# Side-chain replacements in a minibinder against a CBS domain-containing protein

The target comes from a CBS domain-containing protein of Acholeplasmataceae, and the binder has 78 residues.

Target sequence: MNILFHLITKDKVAYINEDATLRQAMEKMEHHRYTAVPVISEEGKYVGVLREGDILWYIKNEGSFAMEELERIRIDKLPRKKDHKHVSIDANIDELIELSIDQNFIPVTDDRESFIGIITRKSIITYLVKNFKNKRK

Starting design: HETFAERMIRRARKHIRLAKEAYRAGLVDPADLYTFGDNLIGYLRIRLEDFGESPETIQEVLREARRLIRAALRELLN

Predicted complex (target, then binder):
Amino acid sequence: MNILFHLITKDKVAYINEDATLRQAMEKMEHHRYTAVPVISEEGKYVGVLREGDILWYIKNEGSFAMEELERIRIDKLPRKKDHKHVSIDANIDELIELSIDQNFIPVTDDRESFIGIITRKSIITYLVKNFKNKRK
Amino acid sequence: HETFAERMIRRARKHIRLAKEAYRAGLVDPADLYTFGDNLIGYLRIRLEDFGESPETIQEVLREARRLIRAALRELLN
């Protein structure tokens, strides 16, 4: 089953550059109301995921909300929890179903880790519901 | 020796073949095929731009990919 049916391409995804400041990351996540966003290298490669929780724990542990500090800290310096597992563009839907149990989205890359986009849990659930109804006939 | 542009068209043909198989198997509906087509174009553009292909080459590849997608839709929906 071709995952291109479910892809949200990079141009439609809010993502954060690896060398962004913490303030820039917070503003982007707030603007899009995302609790987690993909992190991409300057070369366009998938690096990982930044979560609100990563930011929360950093601020709690460092004890600063000062704008000067938020402008100074780069997100590549933040400790992050385990990154989302990604799949290749050639993956099939069965791989995505298993990952969607634990991940609200699945990063999609090509053979050189270039970030292509994401697939959401919503899209996977929608697919499963449709196929469940079809099998009942 | 295959160029990157030729490789992208070869990959497009593969994804189109798999999409046809999914449609014939009843796994997707016609609206899904249009979504697939748009996503395939988006995927190809990302790869061609990341590779550094010229705008002319990118337009040539995307034009061919659109032709292939249109032919597949015509075959499946008529």

All structures and outcomes here are computed, and no binding has been measured.

The binder meets the target with two helices and the loop between them. Its Ala19, Ala22, Val28, Asp32, Leu33 and Phe36 gather around target Phe5, while His15, Phe36, Asn39, Leu40 and Tyr43 cover target Leu4. Salt bridges link the binder to target Asp90, Asp110, Asp111 and Lys130.

Each mutant is made from the working design, the strongest predicted binder up to that point, and is compared with it.

## R7H and V28Q

Binder Arg7, in the first helix, has no stable partner, while Val28, in the loop, rests against target Phe5. The mutant's predicted affinity roughly matches that of the working design, which stays unchanged. His7 also finds no partner, and Gln28 still touches Phe5, suggesting that this loop position tolerates a polar side chain.

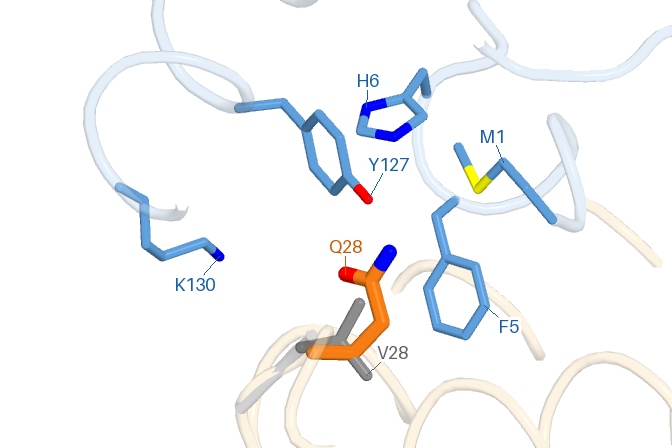
V28Q near target Met1, Phe5 and Lys130, with the old side chain in gray, the new one in orange and target residues in blue. Only one of the repeated predictions is pictured each time, with dashes for its possible hydrogen bonds; some don't hold up in repeat predictions, and the text doesn't count them.

## D32I and R47Q

In the binder's second helix, Asp32 touches target Phe5 and pairs with Lys130, while Arg47 pairs with target Asp110 and Asp111. For this mutant, the predicted strength of binding shrinks sharply. Ile32 still touches Phe5 and Gln47 hydrogen-bonds to Asp110, but their salt bridges are gone and binder Leu33 leaves Phe5. Disturbed packing there may contribute, though neither replacement can be singled out.

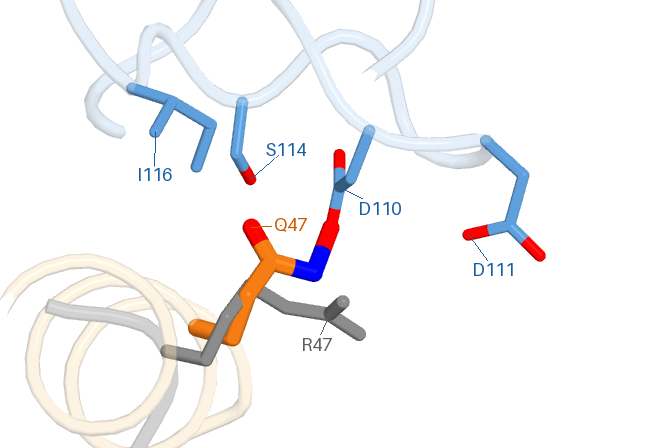
R47Q beside target Asp110 and Asp111.

## D50F

Binder Asp50, late in the second helix, only grazes target Ser114. Upon D50F, the complex is predicted to form less readily. The ring reaches target Gly44, Lys45, Arg112 and Ser114, and binder His15 gains contact with target Ile89. The added contact does not pay off, perhaps because this polar patch is a poor home for a hydrophobic ring.

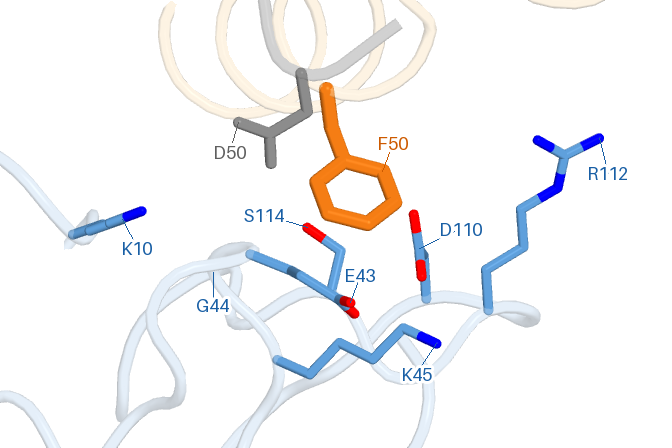
D50F among target Gly44, Lys45, Arg112 and Ser114.

## V28M and N39M

Binder Val28 touches target Phe5. Asn39, in the second helix, lies against target Leu4 and Leu7 and hydrogen-bonds to the backbone of both. In the computation, these replacements weaken binding greatly. The mutant cannot be placed reliably on the target, so its contacts are unknown. Methionine cannot reproduce the amide's hydrogen bonds, a plausible cause, although V28M may share the responsibility.

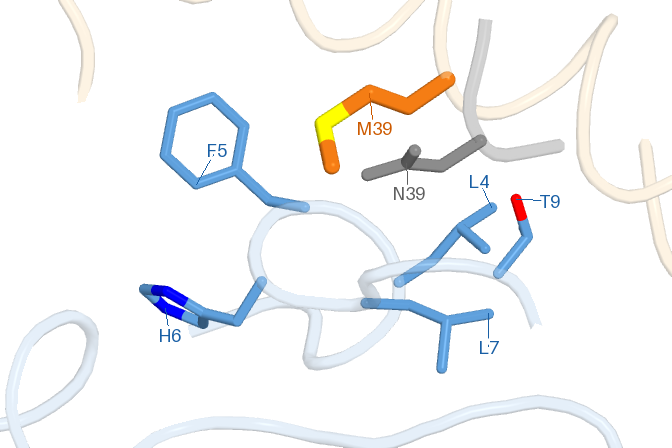
N39M near target Leu4 and Leu7.

## L33V and Y43V

In the second helix, binder Leu33 touches target Phe5, and Tyr43 touches target Leu4 and Ile89. With both shortened, predicted affinity stays about level, and the working design is kept. Val33 hardly reaches Phe5, while Val43 meets Ile89 and Ile116. Binder Lys14 loses its salt bridge to target Asp90, and Asn39 stops packing against Leu4. Smaller hydrophobic residues apparently suffice at these two positions.

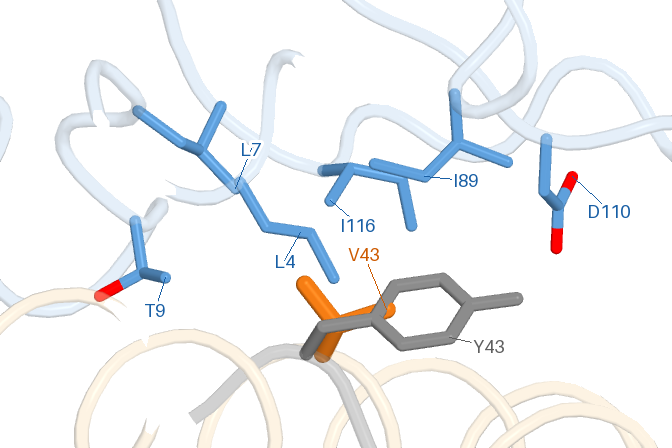
Y43V near target Leu4, Ile89 and Ile116.

## R7K

Binder Arg7 makes no lasting contact with the target. For the R7K mutant, the predicted strength of binding persists, and Arg7 stays. Lys7 forms a salt bridge with target Asp111, while binder Arg47 comes near the like-charged target Arg112. These effects may cancel, or an exposed ion pair may simply add little.

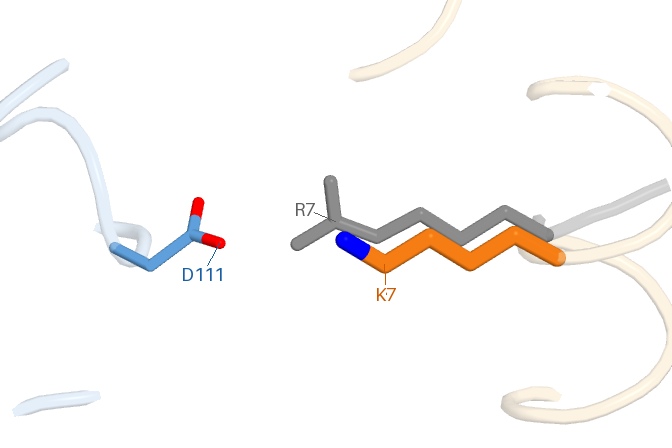
R7K beside target Asp111.

## L18Q and A22S

In the first helix, binder Leu18 only brushes target Asn2, and Ala22 touches target Phe5. Upon these replacements, the complex is predicted to form more readily, and the mutant becomes the working design. Gln18 hydrogen-bonds to Asn2 and Ser22 stays against Phe5, although binder His15 loses its backbone hydrogen bond with Asn2. An amide probably suits Asn2 better than leucine does, but the gain belongs to the pair.

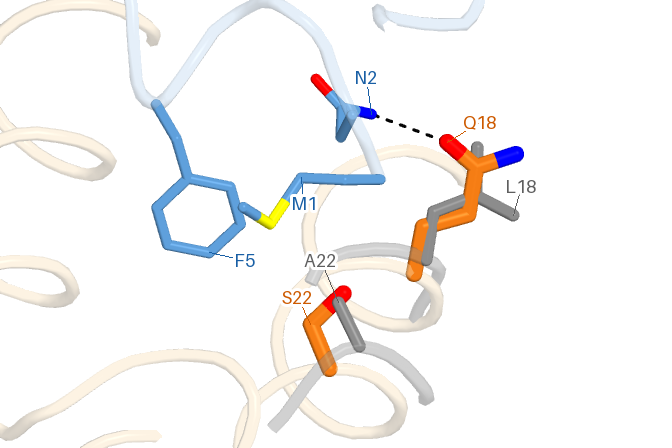
L18Q and A22S near target Met1, Asn2 and Phe5.

## D32N and R47M

Binder Asp32 touches target Phe5 and pairs with Lys130. Arg47 pairs with target Asp110 and Asp111 and now also touches Ile116. The computation leaves binding essentially unchanged, so neither replacement is adopted. Asn32 remains against Phe5, Met47 lies along target Asp110, Arg112 and Ile116, and binder Phe4 reaches Arg112. These salt bridges thus seem dispensable, and their loss alone is unlikely to explain the D32I and R47Q result.

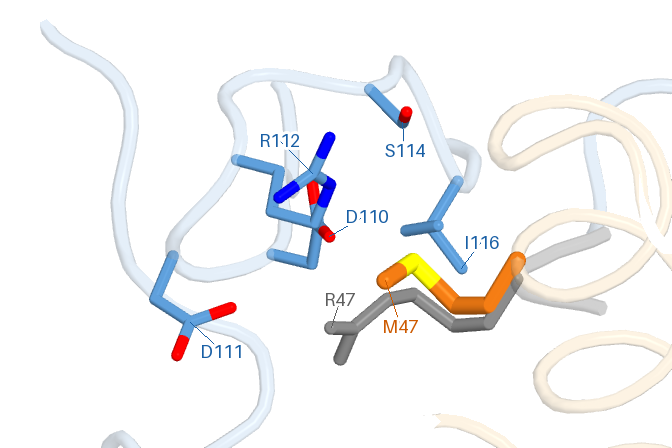
R47M among target Asp110, Arg112 and Ile116.

## H15F

Binder His15, in the first helix, hydrogen-bonds to target Asn2 and touches Leu4. This mutant has increased predicted affinity and becomes the working design, carrying Gln18 and Ser22 with it. Phe15 contacts Asn2, Leu4 and Ile89 and makes a backbone hydrogen bond with Asn2. Binder Arg11 and Tyr43 gain polar contacts with target Asp110, while Ser22 leaves Phe5 and Leu40 leaves Leu4. The nonpolar ring probably fills the space between Leu4 and Ile89 better than histidine.

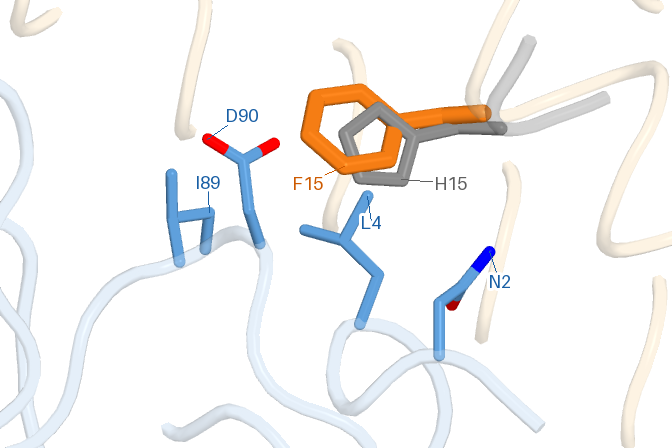
H15F near target Asn2, Leu4 and Ile89.

## V28F and I46M

Binder Val28 now touches target Met1 and Phe5, while Ile46, in the second helix, touches target Lys10 and Ile116. For this mutant, the predicted strength of binding falls steeply. Both new residues keep those contacts, with Phe28 adding target Tyr127 and Met46 adding target Thr9. However, binder Arg7, Arg11 and Gln18 lose their polar links to target Asp111, Asp110 and Asn2, respectively. One or both replacements may shift the binder's seating.

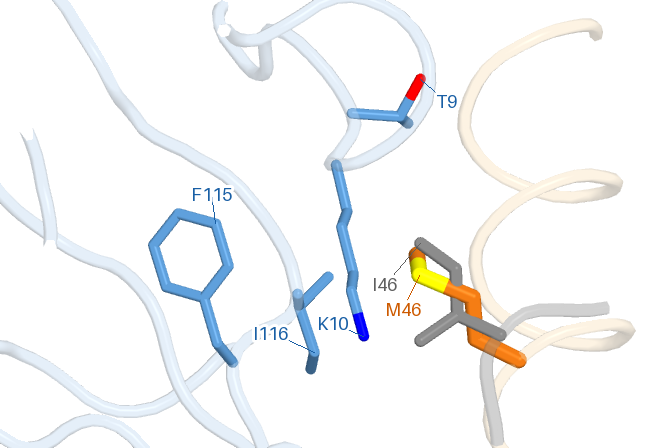
I46M beside target Thr9, Lys10 and Ile116.

## F15I and D50E

Binder Phe15 contacts target Asn2, Leu4 and Ile89, and Asp50 now hydrogen-bonds to target Ser114. Upon these replacements, the modelled complex forms far less readily. Ile15 keeps the backbone hydrogen bond but packs only against Leu4. Glu50 retains Ser114 and pairs with target Lys10, while binder Arg7, Arg11 and Lys14 lose salt bridges. Losing the ring's reach is a likely cause, though D50E is not tested separately.

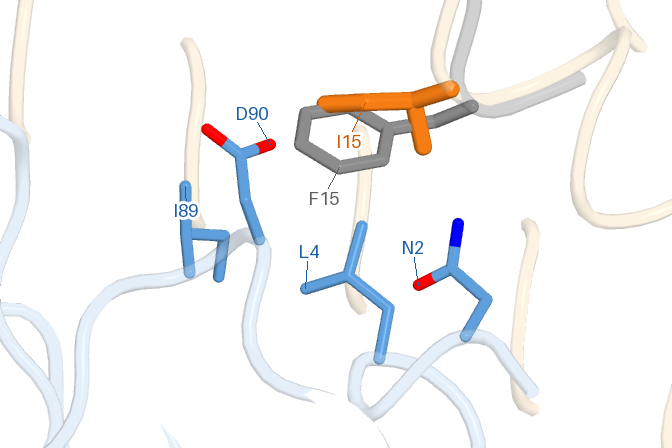
F15I near target Asn2, Leu4 and Ile89.

## N39Y

Binder Asn39 hydrogen-bonds to the backbone of target Leu4 and Leu7. On its own, N39Y is predicted to weaken binding greatly. Tyr39 touches Leu4, Phe5 and Leu7 but keeps only the hydrogen bond to Leu7, and binder Asp50 loses its bond to Ser114. Together with the Met39 mutant, this suggests that a compact amide fits the target's backbone in a way larger side chains cannot.

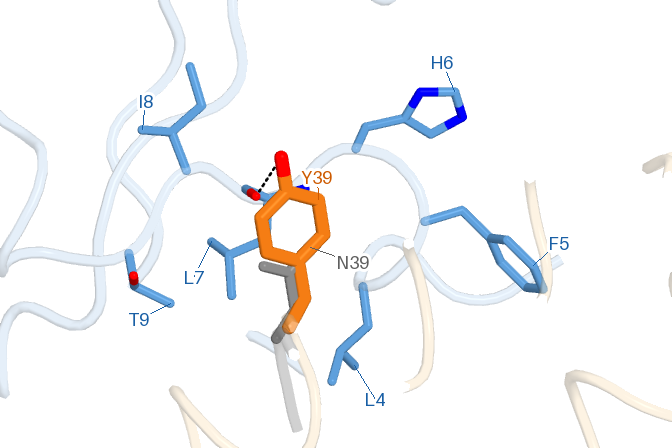
N39Y alongside target Leu4, Phe5 and Leu7.

## A19R

Binder Ala19, in the first helix, presents its methyl group to target Phe5. The mutant's predicted affinity is much lower than that of the working design. Arg19 still touches Phe5, and binder Thr35 and Asn39 gain contacts with it, but Val28, Leu33 and Phe36 all lose theirs. The long side chain probably crowds Phe5 out of its hydrophobic pocket.

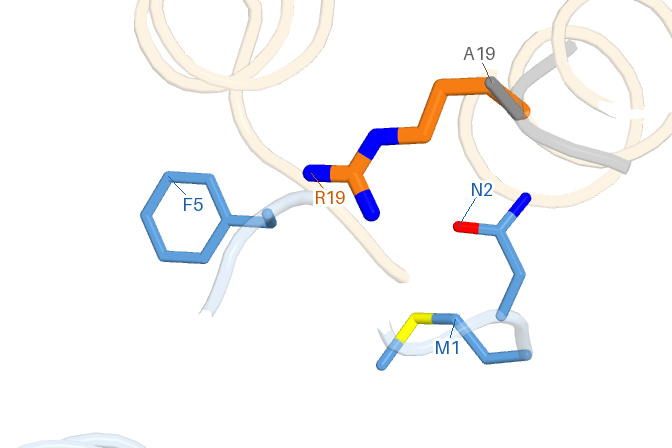
A19R near target Met1, Asn2 and Phe5.

## R7Q and R47V

In the working design, binder Arg7 pairs with target Asp111, while Arg47 pairs with Asp110 and Asp111 and touches Ile116. For this mutant, the predicted strength of binding holds about steady, and both arginines stay. Gln7 has no stable partner, and Val47 touches only Asp110. Binder Arg11 and Tyr43 also let go of Asp110, while Ser22 regains Phe5 and Leu40 regains Leu4. Charge pairing with this acidic patch again appears optional.

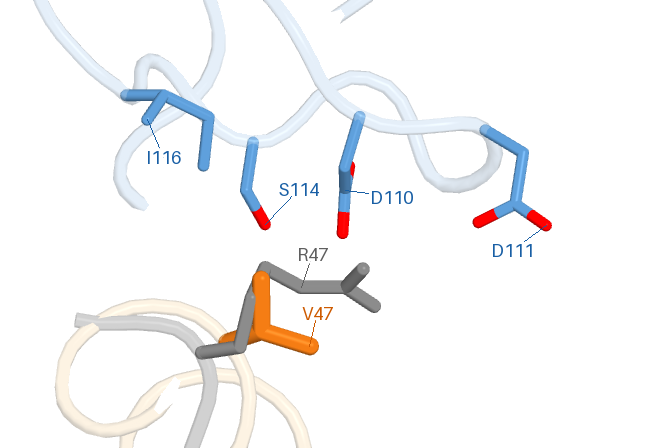
R47V beside target Asp110, Asp111 and Ile116.

## D32N

Binder Asp32, changed alone this time, touches target Phe5 and pairs with Lys130. Upon D32N, the complex is predicted to form about as readily, and the working design stands. Asn32 keeps the Phe5 contact without the salt bridge, and binder Arg7 loses its link to Asp111. A neutral residue of similar shape seems to serve as well as the charged one.

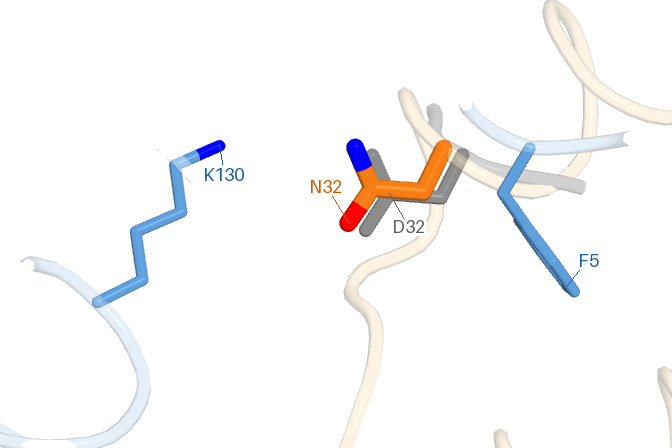
D32N beside target Phe5 and Lys130.

## A19L and L33F

Binder Ala19 and Leu33 touch target Phe5 from different helices. In the computation, enlarging both weakens binding severely. Leu19 touches Phe5, but Phe33 has no stable target contact. The binder's loop reaches target Asn131 and Asn134, while Phe15 loses its backbone hydrogen bond with Asn2, and Arg11 and Lys14 lose salt bridges. An overfilled pocket may displace the binder, consistent with A19R, though either replacement could be responsible.

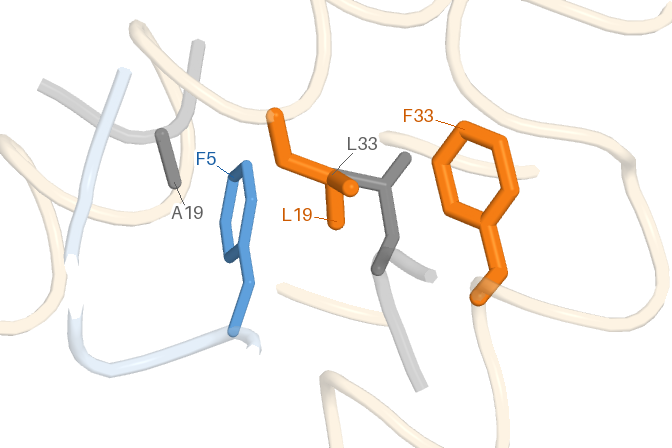
A19L and L33F around target Phe5.

## The final design

The best design overall carries H15F, L18Q and A22S. It is predicted to bind more strongly than the starting design, with a confidently modelled interface.

Final sequence: HETFAERMIRRARKFIRQAKESYRAGLVDPADLYTFGDNLIGYLRIRLEDFGESPETIQEVLREARRLIRAALRELLN

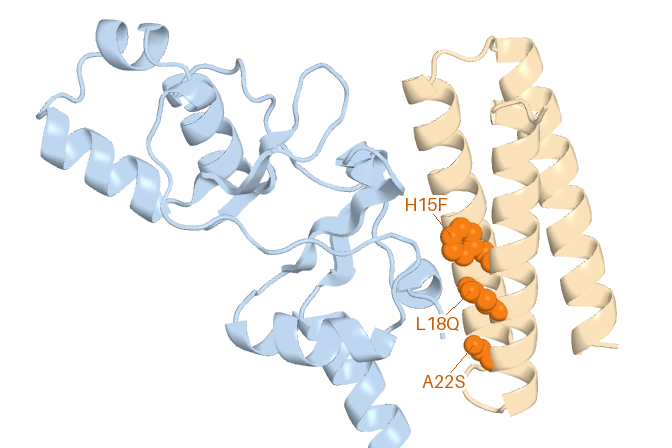
The whole final complex, with the target pale blue, the binder pale orange and the side chains that differ from the start as orange spheres.

## What this target wants from a binder

The predictions favor a close fit around the target's N-terminal segment. Binder position 15 does best with an aromatic ring spanning target Leu4 and Ile89, and position 39 with an asparagine bonded to the backbone of Leu4 and Leu7. Target Phe5 is best housed by a small Ala19 alongside Val28, Leu33 and Phe36, although Phe36 itself is never varied. Gln18, facing target Asn2, and Ser22 are favored as a pair.

Binder positions 7, 32 and 47 can give up their charges at little predicted cost, though Ile32 combined with Gln47 fares poorly. Valines at 33 and 43 are tolerated together.

The main thing to avoid is added bulk at 19 or 39, or a hydrophobic ring at 50. The pairs containing Met28 or Phe28, Phe33, Met46, or Ile15 with Glu50 also call for caution. Extra contacts or a new salt bridge do not by themselves improve predicted binding.